A methionine on one strand of an avidin family protein from Rhodobacterales marks the site considered here. Its long, flexible side chain shares the surface with valines, an isoleucine and a proline, bordered by loops containing glycine, glutamine and aspartate.

Target sequence: MYFLARISAGLALALCPVAATAFDSGGTGYGVSSSEVMPIHDGLVLVKVSSEYSRFETDDPDSPMASATGPCWGTMVIDQGVVSGGGNCHYTDADGDMVAMSWTAQGMSEGRTQGVWEVMGGTGKWANAQGSGTFNGGGQGADYTNIVTGEMTLE

Starting binder, 80 residues: SKLEEVKAIVQSIFKSQNEKMDAIKDPAAEETKRIIKEKQQALMDKIDVAIAEDDEDLVDEILMDYDFIAVEFFDLLRAQ

Folding the sequences together gives this model.
């Protein structure tokens, strides 16, 4: 007949997540592109695309994306003028850390392809990376550019 | 040649597109039809130059230019 409430002053670490500050990951990617375009009829086209980015000119000079290079690849379908499809990118930065992204095509206008991208994960500094944004890519061969918007967090 | 095959395919598709555009009677569509036909002709001229120069490396660029015309054409059809 003794109720001993032991209130242990336990180490309740208030794990407040540090609010990860988003950084502007936008800018212009430069590289080379290739495509294989297969028109089937006036309402259907299939496209294989690939690109290799050799340089990103980032809007924020402190962006971790500033040293990233690597390929993107995928497929698109143009069905009754509706653009769909997507693929992946695999970037490596100057520290040797890798980031993977997915992209989805949403449209074509003004001689360029538009869509969205999303971080899939990575290594090193990119291990907990999250982010998303838009892309607007165009040009052939060595004239390829991609105008990118978006934000990322590394935490 | 690959360019001559591309020319035949693109010509055939543009013929089909033009028949469908000519069936649109809305006067508000006339400027858009004109722009699309102008782009079609510019692409046919580009293909003819590529054939004359025997420049087979332009095939995928030409077909990407075709893709943009196709998107504009179907945007016009959907607006009806």
């Amino acid at each position: 007949m003794y109720f001993l409430a032991r209130i242990s002053a336990g180490l309740a670490l208030a794990l407040c997540p540090v609010a990860a500050t988003a950084f502007d990951s936008g800018g212009t990617g430069y590289g080379v592109s290739s495509s294989e375009v297969m028109p089937i009829h006036d309402g259907l086209v299939l496209v294989k695309v690939s690109s290799e980015y050799s340089r990103f000119e980032t809007d924020d000079p402190d962006s971790p994306m500033a040293s990233a290079t690597g390929p993107c690849w995928g497929t698109m379908v143009i069905d009754q003028g509706v653009v769909s499809g997507g693929g992946n990118c695999h970037y490596t930065d100057a520290d040797g850390d890798m980031v993977a992204m997915s992209w989805t095509a949403q449209g074509m206008s003004e001689g360029r392809t538009q869509g969205v991208w999303e971080v899939m994960g990575g290594t090193g500094k990119w291990a907990n990376a999250q982010g998303s944004g838009t892309f607007n890519g165009g040009g052939q061969g060595a004239d390829y550019t991609n105008i990118v918007t978006g934000e990322m967090t590394l935490e | 040649s690959k360019l001559e095959e591309v020319k035949a395919i693109v010509q055939s598709i543009f013929k089909s597109q033009n028949e469908k555009m000519d069936a649109i009677k809305d006067p508000a569509a006339e400027e858009t039809k004109r722009i699309i036909k102008e782009k079609q002709q510019a692409l046919m001229d580009k293909i003819d130059v590529a054939i004359a120069e025997d420049d087979e490396d332009l095939v995928d660029e030409i077909l990407m230019d075709y893709d943009f015309i196709a998107v504009e054409f179907f945007d016009l059809l959907r607006a009806q």

The starting minibinder meets the target mainly through helix 3, from Asp60 to Arg78. Its helix 1 reaches the target's Asp42 through Ile13, a hydrogen bond from Ser16 and a salt bridge from Lys20. All structures here are predicted, and the binding outcomes are computed from them rather than measured.

## Serine at 74

Phe74→Ser ranks far lower than the starting design. On helix 3, the phenylalanine rests against the target's loop residues Asp42, Gly43, Gln80 and Gly81. The variant cannot be placed reliably on the target, perhaps because serine is too small and polar to cover this surface.

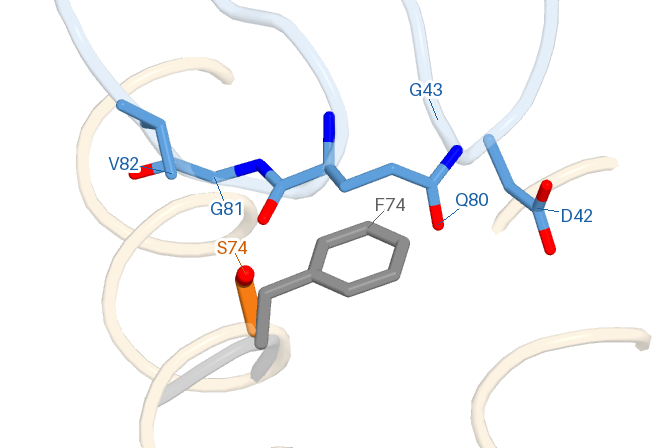
Phe74→Ser laid onto the earlier pose, with the old side chain gray, the new one orange and target residues Asp42, Gly43, Gln80, Gly81 and Val82 blue. In every panel, a dashed line is a polar contact in that particular model; the text goes by what most predictions agree on, which may be fewer bonds.

## Glutamine at 63

Leu63→Gln is predicted to weaken binding greatly, so the start remains the working design. This helix 3 leucine lies against the target's Val37 and Pro39, and without it no dependable binding mode emerges. Those nonpolar side chains probably offer an amide little in exchange for the water it must shed.

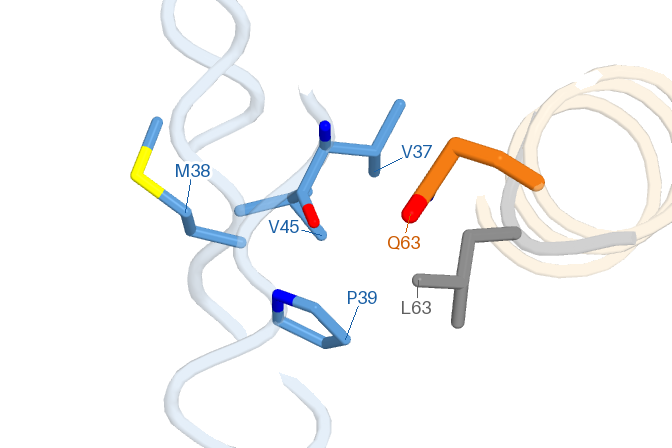
Leu63→Gln laid onto the earlier pose, beside target Val37, Met38, Pro39 and Val45.

## Positions 9 and 13

Ile9→Phe/Ile13→His, both on helix 1, ranks higher and becomes the working design. Ile9 has no consistent partner, whereas Phe9 reaches the target's Pro39, and His13 takes over the contact with target Asp42. On helix 3, Asp60 now also meets target Glu36, and Met64 meets target Val47. The broader interface may explain the gain, but neither replacement can take the credit alone.

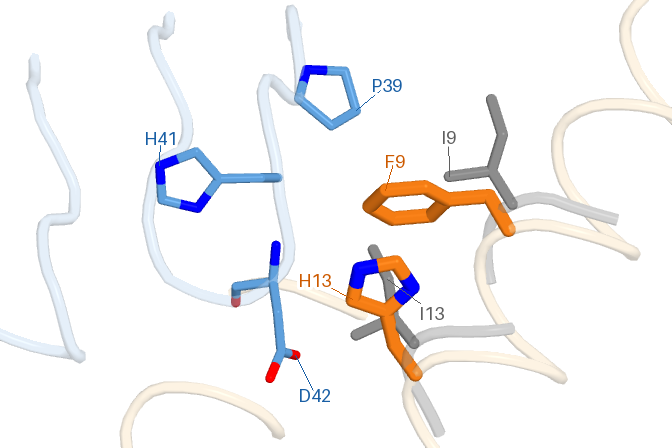
Ile9→Phe/Ile13→His with target Pro39, His41 and Asp42.

## Positions 61 and 68

Glu61→Tyr/Phe68→Ile is expected to be a much weaker binder. In the working design's helix 3, Glu61 hydrogen-bonds to target Gln140, while Phe68 sits against target Met108, Gly111 and Arg112. The variant's placement is uncertain, and disturbing either interaction could be responsible.

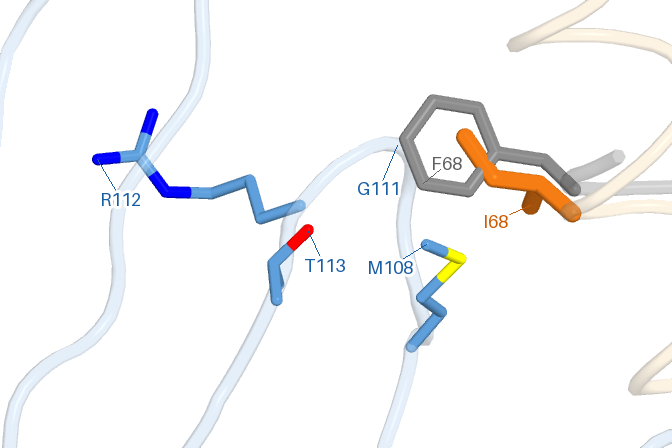
Phe68→Ile near target Met108, Gly111 and Arg112.

## Glutamine at 68

On its own, Phe68→Gln ranks far lower. Once the ring facing target Met108, Gly111 and Arg112 is gone, the model finds no convincing arrangement. Aromatic rings pair well with methionine and can lie flat over glycine, a fit that a flexible amide probably cannot reproduce.

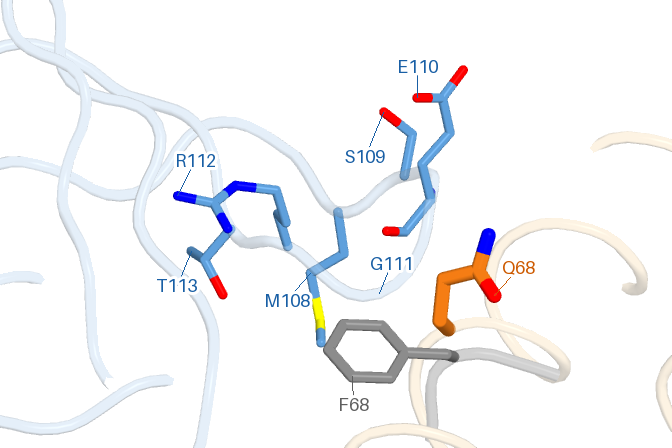
Phe68→Gln beside the target stretch from Met108 to Thr113.

## Positions 46 and 78

Together, Lys46→Leu/Arg78→Gln are predicted to weaken binding sharply. Lys46, on helix 2, only grazes target Gln140, while Arg78, on helix 3, hydrogen-bonds to the backbone of target Gln80. Losing that bond is a plausible cause, but the variant has no trustworthy pose and the two effects cannot be separated.

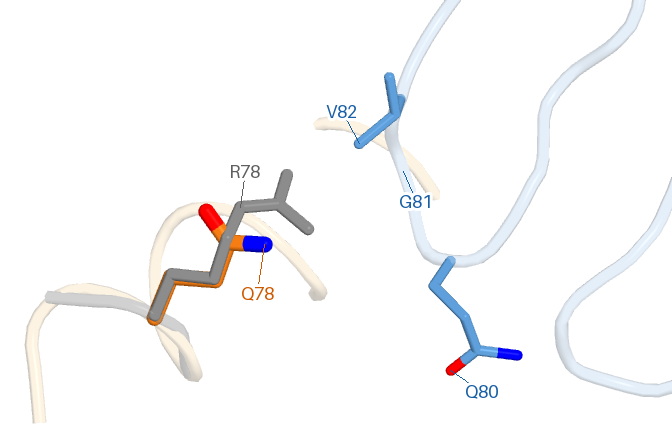
Arg78→Gln with target Gln80, Gly81 and Val82.

## Leucine at 78

Arg78→Leu ranks far lower than the working design. The hydrogen bond to the target's Gln80 backbone disappears, and leucine finds no lasting contact in its place. With the binder's Lys46 intact, this suggests that arginine's reach and hydrogen-bond donors matter in their own right.

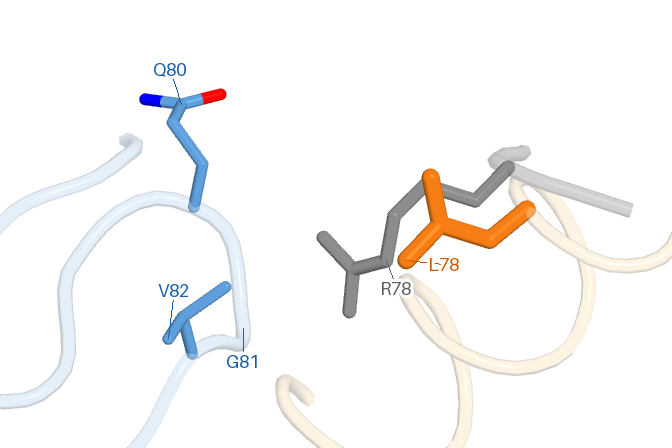
Arg78→Leu near target Gln80, Gly81 and Val82.

## Asparagine at 68

A much weaker binder is expected from Phe68→Asn. The contacts with target Met108, Gly111 and Arg112 give way to a poorly defined complex. Asparagine is polar like glutamine and shorter still, so it likely covers little of the surface under the ring.

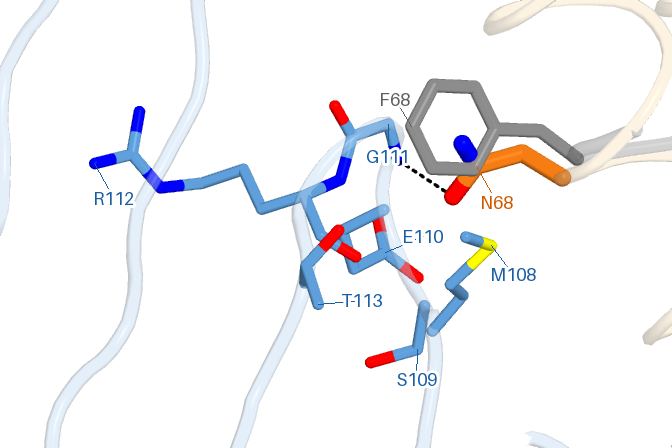
Phe68→Asn alongside target residues Met108 to Thr113.

## Arginine at 74

Phe74→Arg is predicted to weaken binding severely. The working design's ring touches target Gly43, Gln80 and Gly81, whereas the arginine variant cannot be positioned with confidence. Size alone seems insufficient, since a long, charged chain is a poor copy of a flat, nonpolar face.

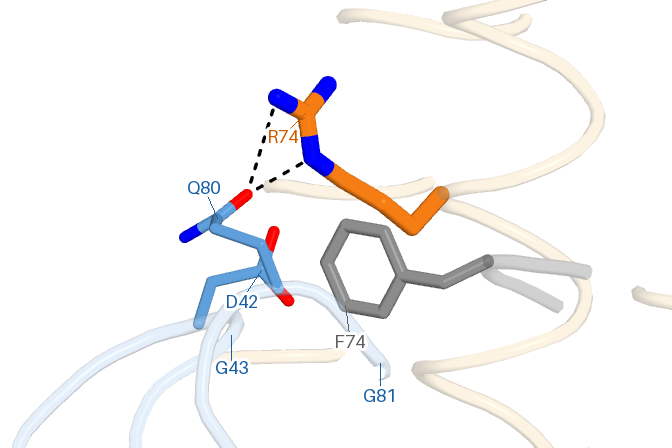
Phe74→Arg with target Asp42, Gly43, Gln80 and Gly81.

## Histidine at 74

With Phe74→His, the design ranks far lower. Histidine retains a ring at the position facing target Gly43, Gln80 and Gly81, yet no reliable complex results. Its ring is smaller and more polar, which suggests that these loops favor a broad hydrophobic surface.

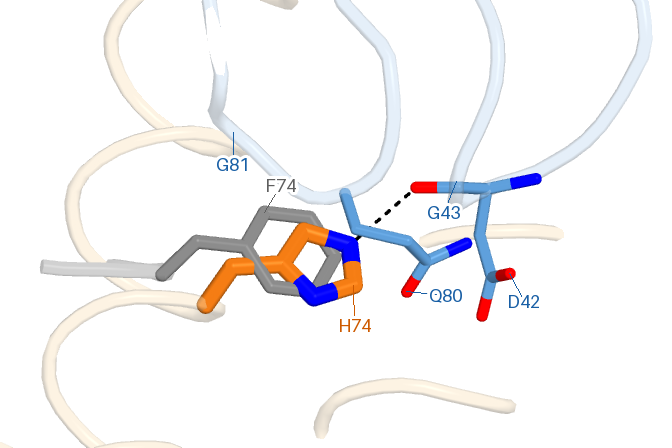
Phe74→His beside target Asp42, Gly43, Gln80 and Gly81.

## Tyrosine at 63

Leu63→Tyr ranks lower and is not kept. Tyrosine touches target Val37 and Pro39 just as leucine does, so the contacts do not explain the drop. Taken with the glutamine variant, it may reflect a preference for a compact, wholly nonpolar side chain.

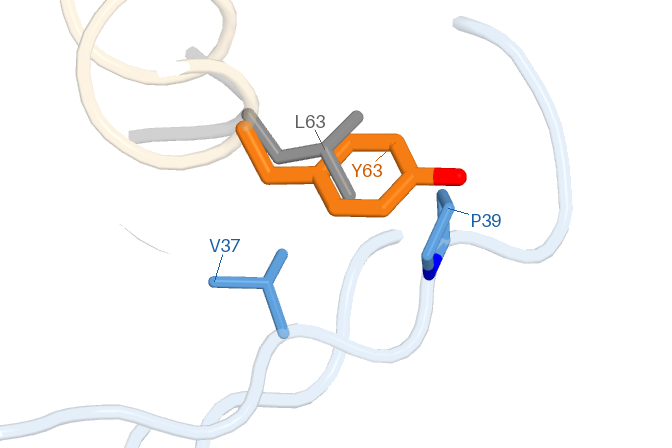
Leu63→Tyr with target Val37 and Pro39.

## Serine at 74 in a new background

Phe74→Ser, now in the design carrying Phe9 and His13, is again expected to give a much weaker binder. Removing the ring from target Gly43, Gln80 and Gly81 leaves the binding mode unresolved. The helix 1 replacements apparently cannot compensate.

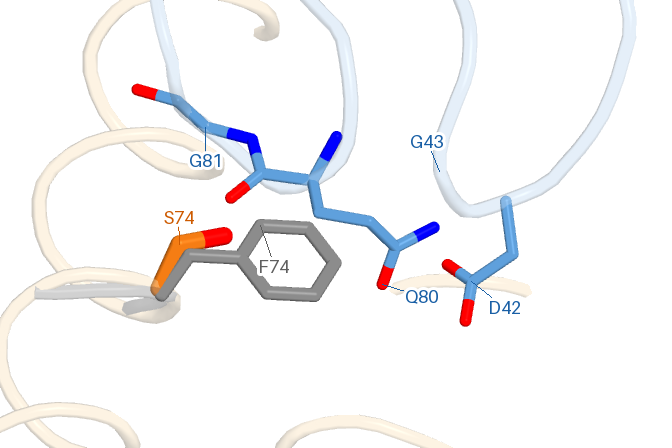
Phe74→Ser laid onto the working design's pose, near target Asp42, Gly43, Gln80 and Gly81.

## Positions 13 and 68

His13→Asp/Phe68→Leu ranks far lower. His13 lies against target Asp42, where another aspartate could be repelled, and leucine lacks the ring that Phe68 presents to target Met108, Gly111 and Arg112. Either or both could account for the result, as the variant yields no credible pose to inspect.

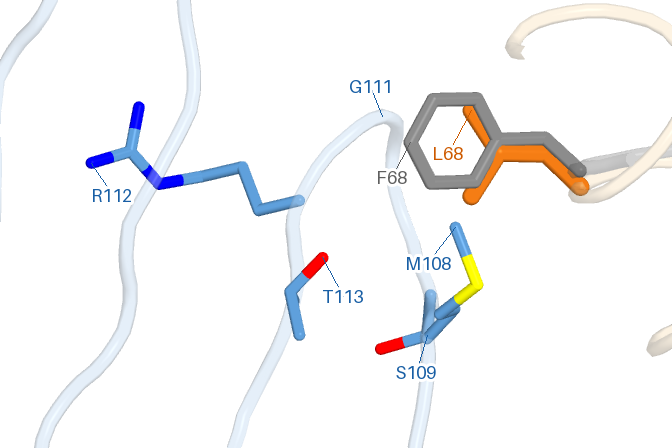
Phe68→Leu near target Met108, Gly111 and Arg112.

## Valine at 67

Asp67→Val is predicted to strengthen binding greatly, and it joins the working design. The aspartate, on helix 3, holds a charge against the target's nonpolar Val45 and Ile78. Valine keeps those neighbors and adds target Met108. The gain probably comes from extending the hydrophobic contact while avoiding the cost of stripping water from a carboxylate.

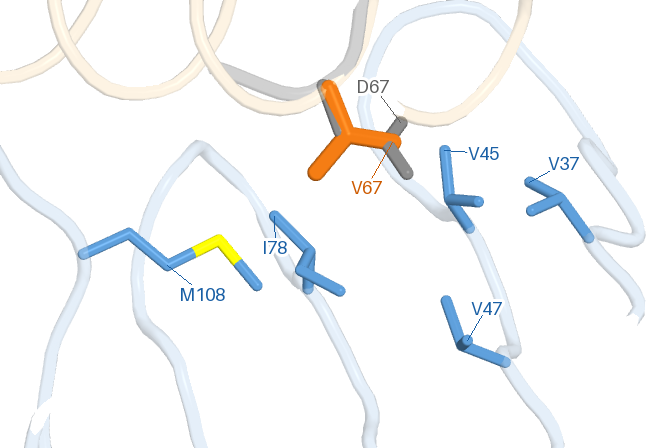
Asp67→Val among target Val37, Val45, Val47, Ile78 and Met108.

## Leucine at 67

Val67→Leu ranks lower than the new working design, so valine stays. Both side chains meet target Val45, Ile78 and Met108, leaving no explanation in the contacts themselves. The longer leucine may simply fit the space less comfortably.

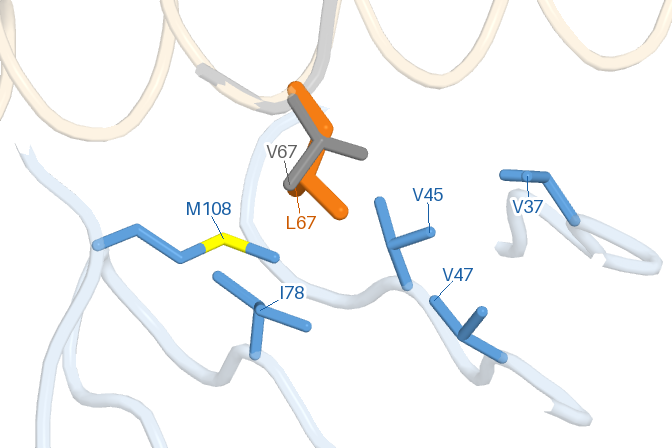
Val67→Leu with target Val37, Val45, Val47, Ile78 and Met108.

## Positions 67 and 78

Val67→Leu/Arg78→Ser is expected to be a far weaker binder. Leucine retains valine's partners, but serine loses the hydrogen bond to the target's Gln80 backbone and makes no persistent contact. Elsewhere, binder Val71 loses target Gly81, while binder Met64 gains target Ser35. Because the leucine alone costs less, the extra drop points to the loss of arginine.

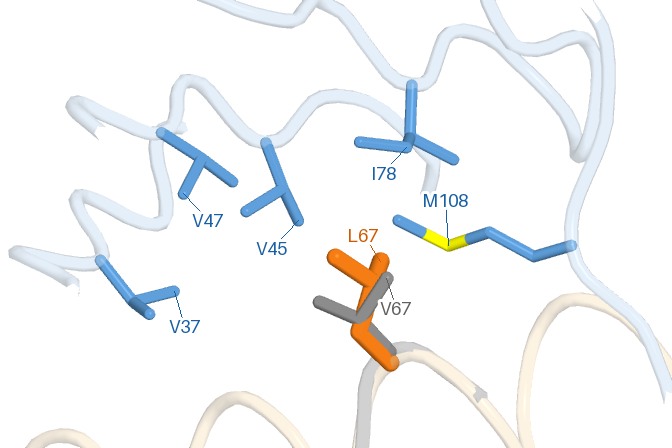
Val67→Leu in the double variant, beside target Val45, Ile78 and Met108.

## Valine at 68

Phe68→Val ranks far lower. Valine still touches target Gly111 but no longer reaches Met108 or Arg112. Hydrophobic character alone therefore seems inadequate here without the span of the ring.

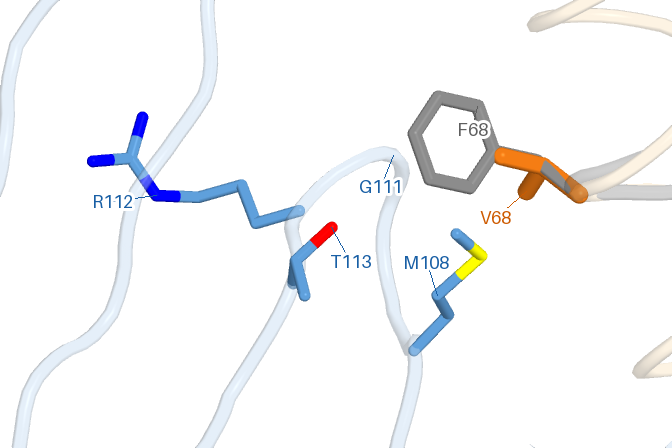
Phe68→Val with target Met108, Gly111, Arg112 and Thr113.

## Isoleucine at 9

Phe9→Ile, which restores the starting residue, is predicted to strengthen binding and is kept. Phenylalanine rests on target Pro39, whereas isoleucine only brushes it, so the contacts do not account for the improvement. The ring is dispensable in this background. That hints that His13 drove the earlier paired gain, although Ile13→His is never tested alone.

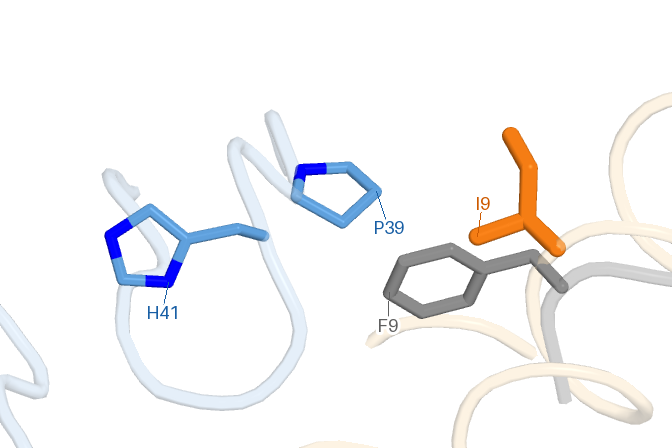
Phe9→Ile near target Pro39 and His41.

## What the target favors

The best design carries Ile13→His/Asp67→Val and ranks far higher than the start, with a confidently predicted interface.

Final sequence: SKLEEVKAIVQSHFKSQNEKMDAIKDPAAEETKRIIKEKQQALMDKIDVAIAEDDEDLVDEILMDYVFIAVEFFDLLRAQ

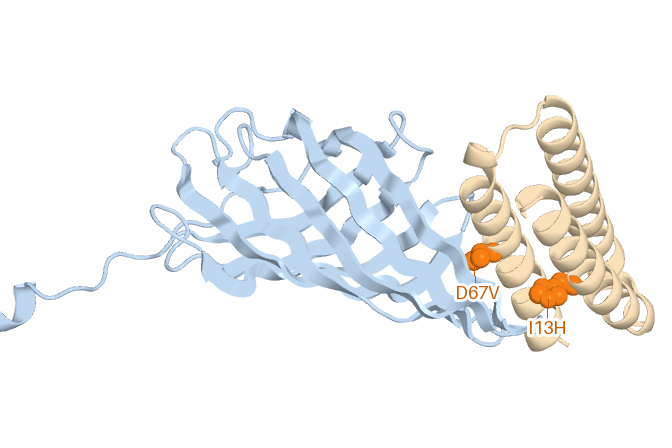
The final complex, with the target pale blue, the binder pale orange and the changed side chains, His13 and Val67, as orange spheres.

The predictions favor a nonpolar face on binder helix 3, matched in size to the target's strands. Leu63 suits target Val37 and Pro39, and a compact valine at 67 suits target Val45, Ile78 and Met108. The binder's Met64 and Val71 complete this face, though neither is varied. Phenylalanine outranks every alternative tried at 68, against target Met108, Gly111 and Arg112, and at 74, against the glycine-containing loops.

Around that core, the models favor Arg78 for its hydrogen bond to the target's Gln80 backbone. The best design also has hydrogen bonds from Ser16 to target Asp42, from Asp60 to the backbone of target Val37 and from Glu61 to target Gln140, while His13 lies against target His41 and Asp42. Their individual contributions are not isolated. At binder position 9, isoleucine is preferred to phenylalanine.

The predictions argue against a negative charge at 67, polar or smaller side chains at 68 and 74, glutamine at 63 and shorter substitutes for Arg78. They also discourage the bulkier residues tried at 9, 63 and 67, where a larger side chain can touch the target and still rank lower.